# Fitting a nanobody to a cupin surface

This site poses a problem of mixed chemistry. Nonpolar side chains lie among charged ones, across a helix and neighbouring strands and loops, so a binder must cover greasy patches without stranding charges away from water. The target is a cupin type-2 domain-containing protein from unclassified Candidatus Bathyarchaeota.

Target: MEIIEYLDQPKFEFVSDVLGRVLINGKNMTFFIVEIPFGKNVPLHSHPHEQMGICLAGEAEFSNGIEKKIVRKGMVYRFEPNEKHEVRTINTDSSIFLDVFSPPRSEYIAMQKRFESVNH

Starting nanobody: QVQLAESGGGLVQPGGSLRLSCSASGGIDENYIMGWYRQAPGKQRELVASIFLSSSGTTNYADSVKGRFTISRDNVEKRVYLEMNNLKPEDTAVYYCNAINMTGEYWGQGTQVTVSS

Computed backbone of the complex, before any changes:
């Protein structure tokens, strides 16, 4: 059993001007939280991991390169494996998302370790 | 696909200096962290220094090299440098350039640094 305070997890810059935290990294999935400042985005990208998530705060425009949708606090979403997606904070000072990936996001683990080993 | 090429390794006496260069191609942008790792024979690969290509330019160093090594970047030429000063025998290793972002991690082939009398 693993129980953590998510605010105790170290932040790292995983996209320019955007900070994230790896919360829990399990055998089959990664929990990740991200805060996107006003006018900033996670640019259009794809990955083989299935991604599900929830907007915890703020408001953002989600795009898969074909359609755009507004996502607000309490709304949940899913991206298929390899589905393109982009998220941009609009209207609010920031937006916050909890994302779950399966299988685990090894890139995020490596980036976080790089941040932890130097900043402690 | 990102491709990395290191240069600047060689043989140097203790107390000497070297400058490593890493050129990047294939889609490097401001969303990458680039850096240097090293691996001595029989040891695990360890982080030496990293630099964010974002406007923050945040740099990070292993404790063993702080004050002696400096990482820098040229985002226009897509290059990262490691200035190594006051080199010690324990700095002897193969040095690898690394680049990582939210979708992938890439490695160069490595360049040998040997610090020996």
């Amino acid at each position: 059993m693993e129980i953590i305070e998510y605010l105790d997890q170290p932040k790292f810059e995983f996209v320019s001007d955007v900070l994230g935290r790896v919360l829990i990294n399990g055998k089959n999935m990664t929990f990740f939280i991200v805060e996107i400042p006003f006018g900033k985005n996670v640019p259009l990208h794809s990955h083989p991991h299935e991604q599900m998530g929830i907007c915890l705060a703020g408001e953002a425009e989600f795009s898969n390169g074909i359609e755009k949708k507004i996502v607000r606090k309490g709304m949940v979403y899913r991206f298929e494996p390899n589905e393109k997606h982009e998220v941009r904070t609009i209207n609010t000072d920031s937006s916050i998302f909890l994302d779950v990936f399966s299988p685990p996001r090894s890139e995020y683990i490596a980036m976080q370790k790089r941040f932890e080993s130097v900043n402690h | 696909q990102v491709q990395l090429a290191e240069s600047g390794g060689g043989l140097v006496q203790p107390g000497g200096s070297l400058r490593l260069s890493c050129s990047a191609s294939g889609g490097i942008d401001e969303n990458y962290i680039m850096g240097w790792y090293r691996q001595a024979p029989g040891k695990q690969r360890e982080l030496v220094a990293s630099i964010f290509l974002s406007s923050s330019g945040t740099t990070n160093y292993a404790d063993s090299v702080k004050g002696r090594f400096t990482i820098s970047r040229d985002n226009v030429e897509k290059r990262v440098y490691l200035e190594m000063n006051n080199l010690k025998p324990e700095d002897t290793a193969v040095y690898y350039c690394n680049a990582i972002n939210m979708t992938g991690e890439y490695w160069g082939q490595g360049t040998q640094v040997t610090v020996s009398s």

Every structure and binding effect here is computed rather than measured. Numbering runs sequentially along each chain, not by an antibody scheme. All edits are to the binder, and each mutant is compared with the incumbent, the best design so far.

## 1. Phe52→Leu

If we introduce Phe52→Leu, we see tighter predicted binding. In CDR2, phenylalanine rests against target Glu13; leucine keeps that contact and adds target Phe115, as do binder Ile33 and Asn60. The smaller side chain may let the helix settle closer. This mutant becomes the incumbent.

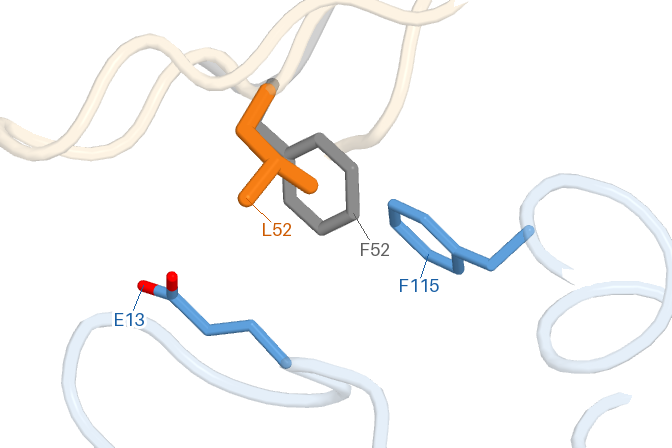
Phe52→Leu, with the old side chain gray, the new one orange, and target Glu13 and Phe115 blue. These views use one predicted model apiece and draw its polar contacts as dashes; the discussion ignores those that don't recur across predictions.

## 2. Ser54→Arg

If Ser54→Arg is engineered in, the target is predicted to find a far looser partner. Serine hydrogen-bonds to target Glu13 and touches Ser16. Arginine might seem to suit the glutamate, but no reliable pose emerges, perhaps because it is too bulky here.

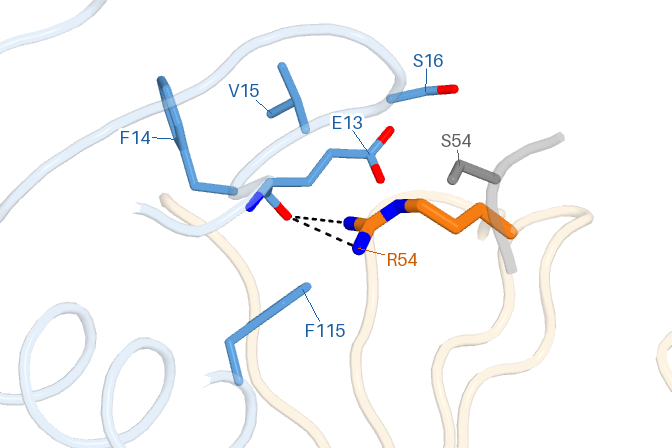
Ser54→Arg beside target Glu13, Ser16 and Phe115.

## 3. Ile100→Met

Note on Ile100→Met: predicted binding goes down. This CDR3 isoleucine lies against target Ala110, Met111 and Arg114. Methionine keeps these and adds Glu107, so the contacts do not explain the loss.

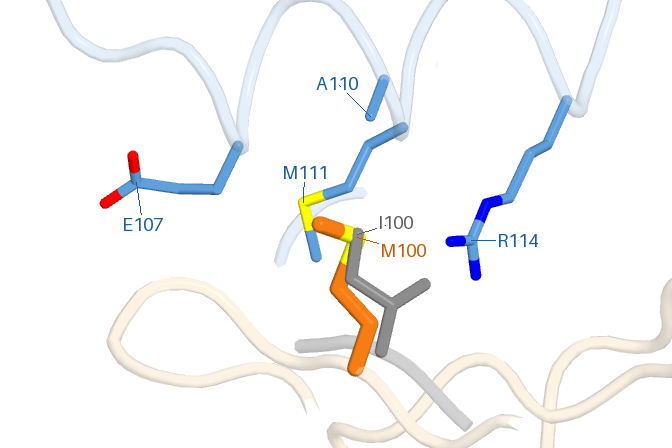
Ile100→Met with target Glu107, Ala110, Met111 and Arg114.

## 4. Leu53→Pro

With Leu53→Pro, we see much looser modelled binding. Leucine has no stable target contact, yet the mutant cannot be placed with confidence. Proline restricts the backbone and may bend CDR2 in a way this incumbent cannot accommodate.

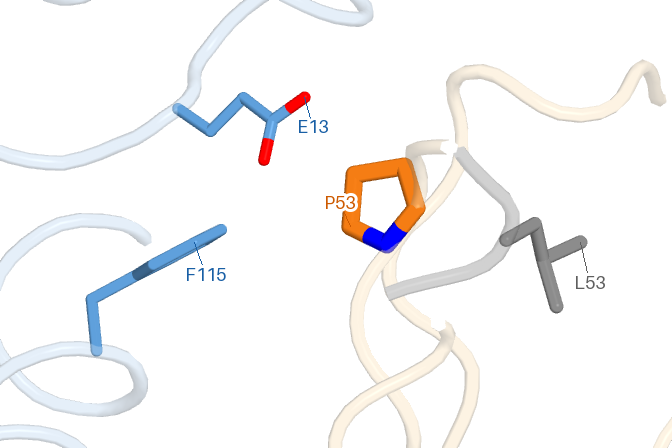
Leu53→Pro with target Glu13 and Phe115.

## 5. Ile33→Thr + Ser54→Gly

Engineering in Ile33→Thr + Ser54→Gly gives a far looser predicted partner, with no dependable pose. Ile33, in CDR1, normally touches target Met111, Arg114 and Phe115, while Ser54 bonds to target Glu13. Reduced packing, the missing serine hydroxyl or both could be responsible.

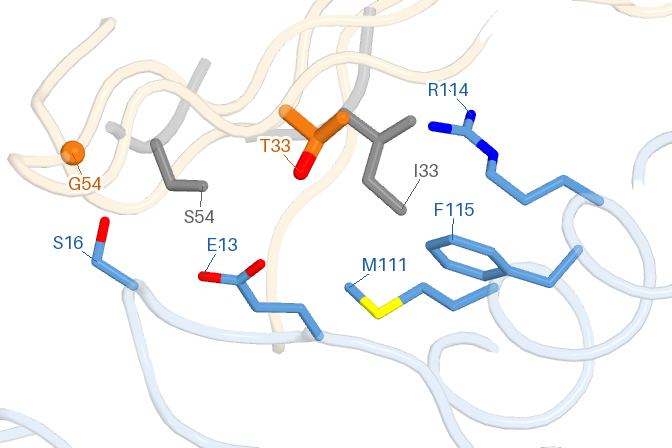
Ile33→Thr + Ser54→Gly with target Glu13, Met111, Arg114 and Phe115.

## 6. Ile33→Asn + Leu53→Pro

Note on Ile33→Asn + Leu53→Pro: predicted binding goes up. Asparagine keeps target Met111, gives up Phe115, and hydrogen-bonds to Arg114 where isoleucine only packed. Proline, unlike leucine, rests on target Glu13, Val15 and Ser16. The pose shifts: binder Ser54 loses its bond to target Glu13, while binder Ser55 gains bonds to target Glu13 and Ser16.

Since proline alone fares badly, Asn33 may favor a pose in which the ring fits; asparagine alone is untested. Both edits enter the incumbent.

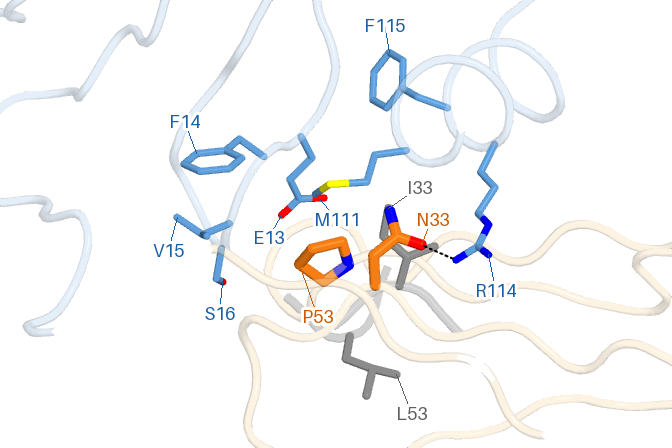
Ile33→Asn + Leu53→Pro with target Glu13, Val15, Ser16, Met111 and Arg114.

## 7. Ser50→Gln + Ile100→Glu

If we introduce Ser50→Gln + Ile100→Glu, computed binding is far looser and the pose uncertain. In the incumbent, Ser50 touches target Arg114, and Ile100 touches target Glu107 and Met111. Glutamine may crowd the arginine, or the new carboxylate may repel Glu107.

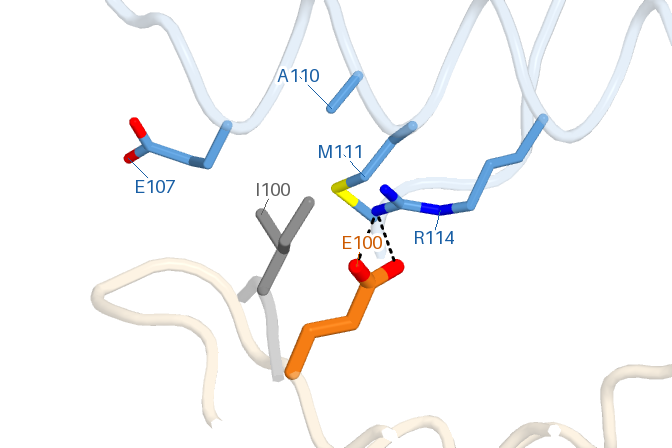
Ile100→Glu with target Glu107, Met111 and Arg114.

## 8. Ser56→Asn + Ile100→Tyr

With Ser56→Asn + Ile100→Tyr built in, the target is expected to find a much looser partner. No convincing pose forms. Asparagine may disrupt serine's hydrogen bond to target Glu13, or tyrosine may overfill isoleucine's place against the helix; the pair leaves this unresolved.

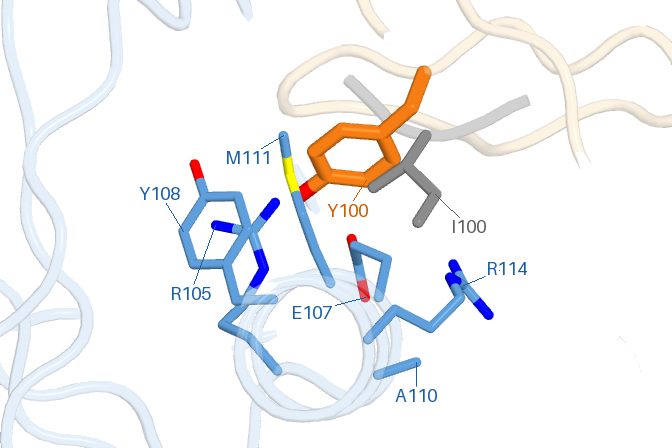
Ile100→Tyr with target Glu107, Tyr108, Met111 and Arg114.

## 9. Asn33→Gly + Thr58→Val

Note on Asn33→Gly + Thr58→Val: predicted binding falls steeply, leaving no trustworthy pose. Glycine removes the amide that bonds to target Arg114, and valine replaces a threonine touching target Val118. The lost bond is a plausible cause, though neither edit is isolated.

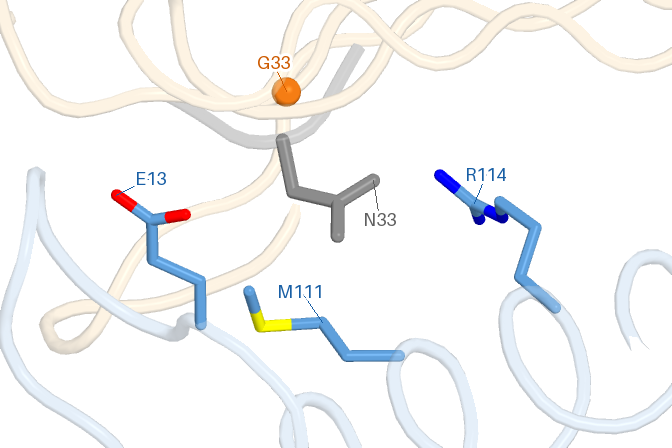
Asn33→Gly with target Glu13, Met111 and Arg114.

## 10. Thr103→Lys

Introducing Thr103→Lys loosens modelled binding. The CDR3 threonine sits against target His45, whereas lysine only grazes target Ser46 and Glu107. Losing that compact fit apparently outweighs a new hydrogen bond from binder Ser55 to target Asp17.

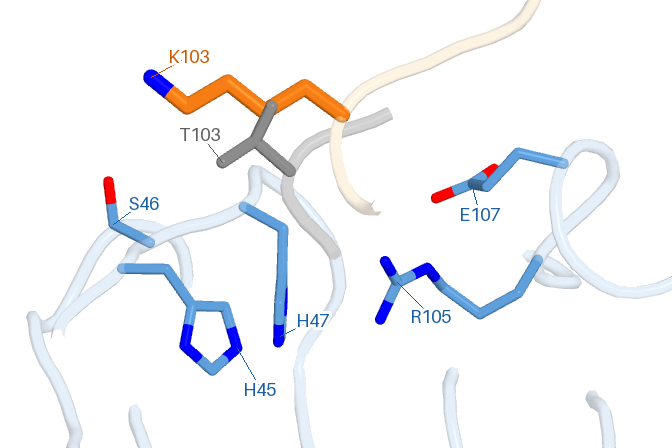
Thr103→Lys with target His45, Ser46 and Glu107.

## 11. Thr103→His

If Thr103→His is engineered in, the target meets a far looser predicted partner. Histidine trades threonine's packing for glancing contact with target His45, Ser46 and Glu107. Binder Tyr37 also loses its hydrogen bond to target Arg114, suggesting that the ring disturbs the wider interface.

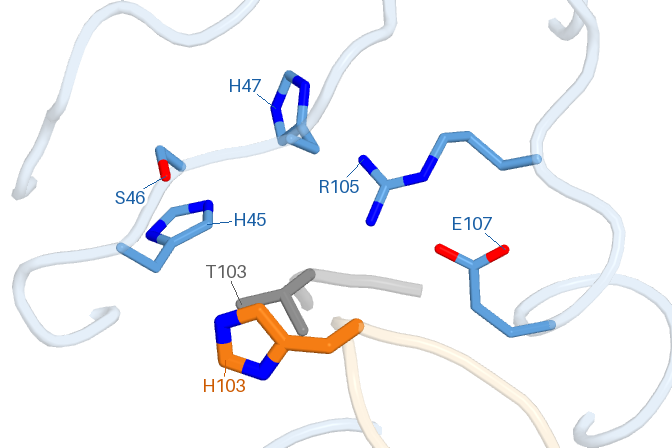
Thr103→His with target His45, Ser46 and Glu107.

## 12. Gly104→Met

Note on Gly104→Met: computed binding drops sharply. Glycine just brushes target Arg105 and Glu107, and the mutant has no reliable placement. There may be no room for a side chain, or CDR3 may need glycine's backbone freedom.

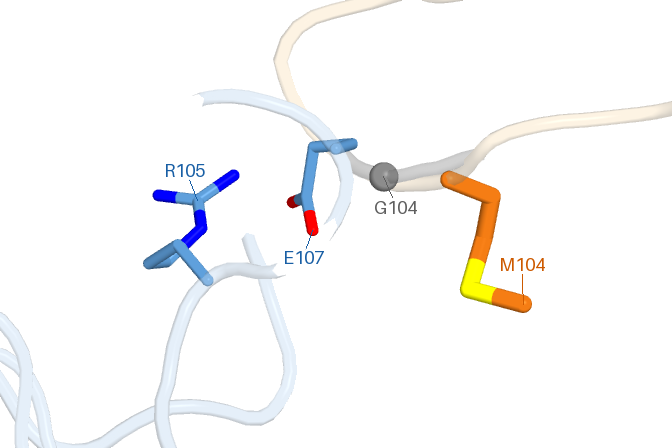
Gly104→Met with target Arg105 and Glu107.

## 13. Ser50→Val + Leu52→Asn

If we introduce Ser50→Val + Leu52→Asn, we see looser predicted binding. Valine keeps serine's contact with target Arg114 and adds Phe115; asparagine keeps leucine's contact with Phe115 but loses Arg114. Binder Thr103 also leaves target His45. A polar amide may suit this spot poorly, but either edit could be at fault.

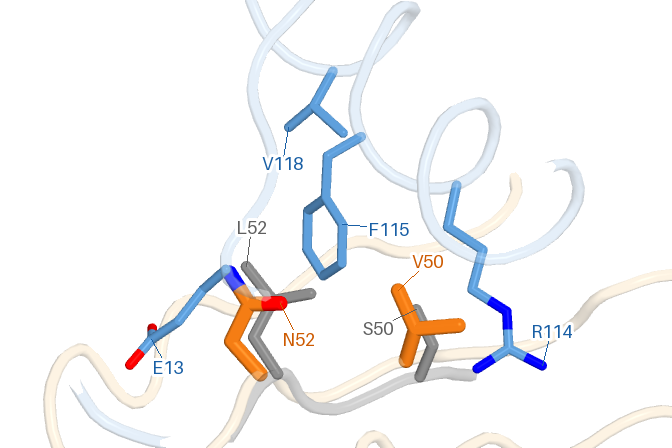
Ser50→Val + Leu52→Asn with target Arg114 and Phe115.

## 14. Asn31→Met

Building in Asn31→Met is predicted to make a looser partner. The CDR1 asparagine touches target Val15 and hydrogen-bonds to the backbone of Ser16. Methionine cannot replace that bond and meets target Pro43 instead. Binder Leu52 also loses its helix contacts, which probably adds to the cost.

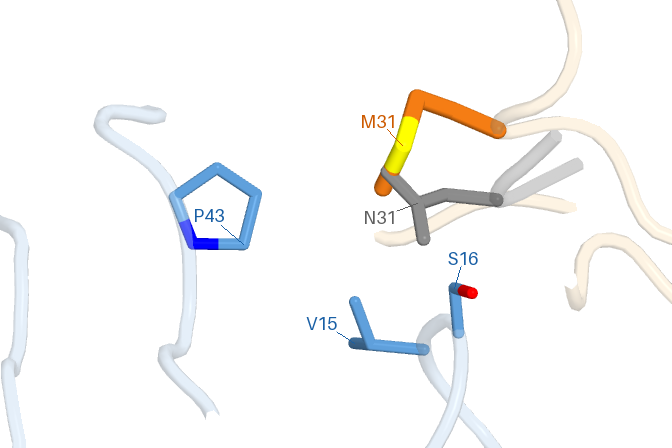
Asn31→Met with target Val15, Ser16 and Pro43.

## 15. Ile100→Leu

Note on Ile100→Leu: modelled binding goes down. Leucine retains target Glu107 and Met111 and adds Ala110 and Arg114. However, binder Ser50 loses target Arg114, binder Pro53 loses target Val15, and binder Glu105 loses target Glu107. Moving the side chain's branch may unsettle packing elsewhere.

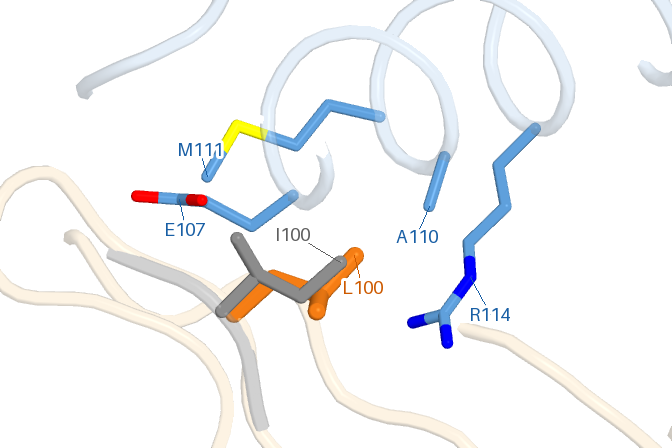
Ile100→Leu with target Glu107, Ala110, Met111 and Arg114.

## 16. Ile100→Met

If we introduce Ile100→Met into the present incumbent, predicted binding tightens. Like leucine, methionine adds target Ala110 and Arg114, but only the contact between binder Asn60 and target Ser117 is lost. An unbranched chain may follow the helix more easily.

The same edit loses in mutant 3, so its value seems to depend on the pose that comes with Asn33 and Pro53. Met100 is carried forward.

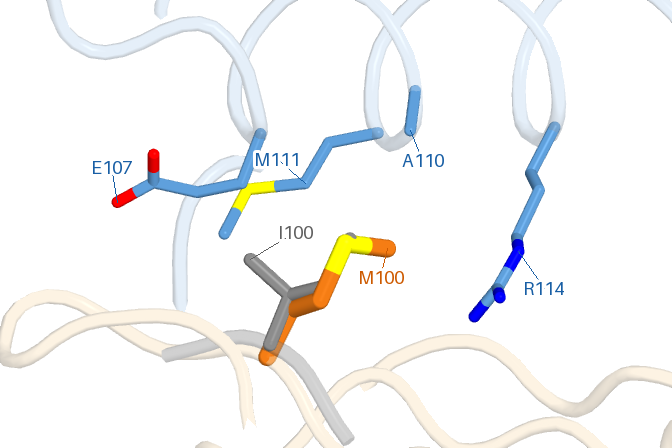
Ile100→Met with target Glu107, Ala110, Met111 and Arg114.

## 17. Pro53→Glu

If Pro53→Glu is engineered in, the target is expected to find a far looser partner, and no credible pose results. The edit removes the ring lying on target Glu13, Val15 and Ser16, and its negative charge may repel target Glu13 and Asp17.

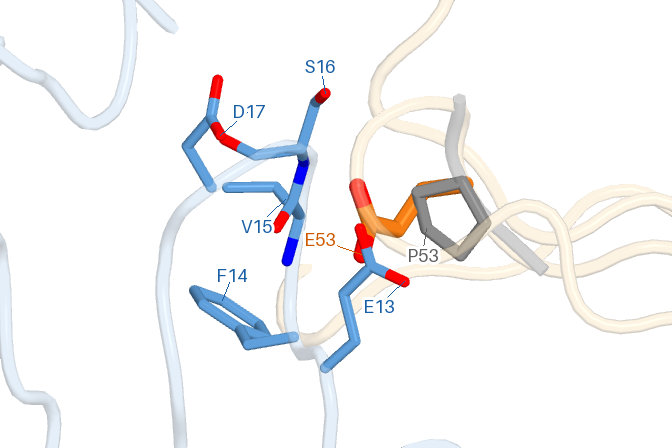
Pro53→Glu laid onto the incumbent's pose, with target Glu13, Val15, Ser16 and Asp17.

## What this target wants

The best design is mutant 16, carrying Ile33→Asn + Phe52→Leu + Leu53→Pro + Ile100→Met. Its predicted binding is far better than the starting nanobody's, and its interface is confidently modelled.

Final design: QVQLAESGGGLVQPGGSLRLSCSASGGIDENYNMGWYRQAPGKQRELVASILPSSSGTTNYADSVKGRFTISRDNVEKRVYLEMNNLKPEDTAVYYCNAMNMTGEYWGQGTQVTVSS

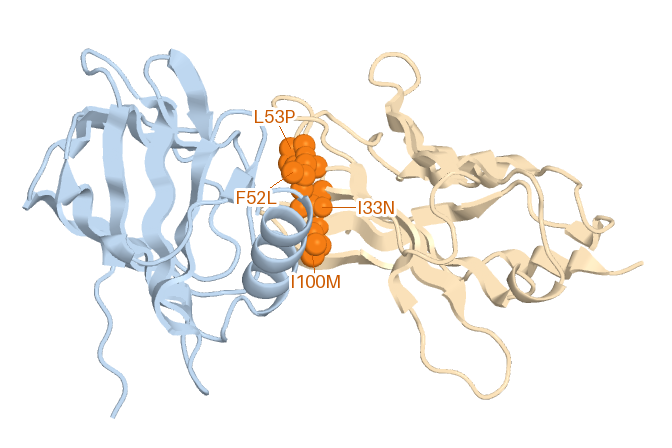
The final complex, with the target pale blue, the binder pale orange, and side chains that differ from the start as orange spheres.

Along the helix, the predictions favor surrounding target Arg114 with hydrogen-bond partners, here binder Asn33, Tyr37 and Asn98. Beside these they favor aliphatic packing: binder Leu52 against target Arg114 and Phe115, and flexible Met100 across target Glu107, Ala110, Met111 and Arg114.

Along target Glu13 to Asp17, they favor compact side chains: binder Asn31, Ser55 and Ser56 for hydrogen bonds, and Pro53 for packing when Asn33 accompanies it. Binder Met102, never edited, contacts target Phe14, Val15, Val42, Pro43 and His45, while small binder Thr103 also rests on His45.

The predictions argue against the larger side chains tried at binder positions 54, 103 and 104, against glutamate at 53, and against trading the amide at 31 for methionine. They also favor judging edits in context, since both Pro53 and Met100 lose in one background and belong to the better design in another.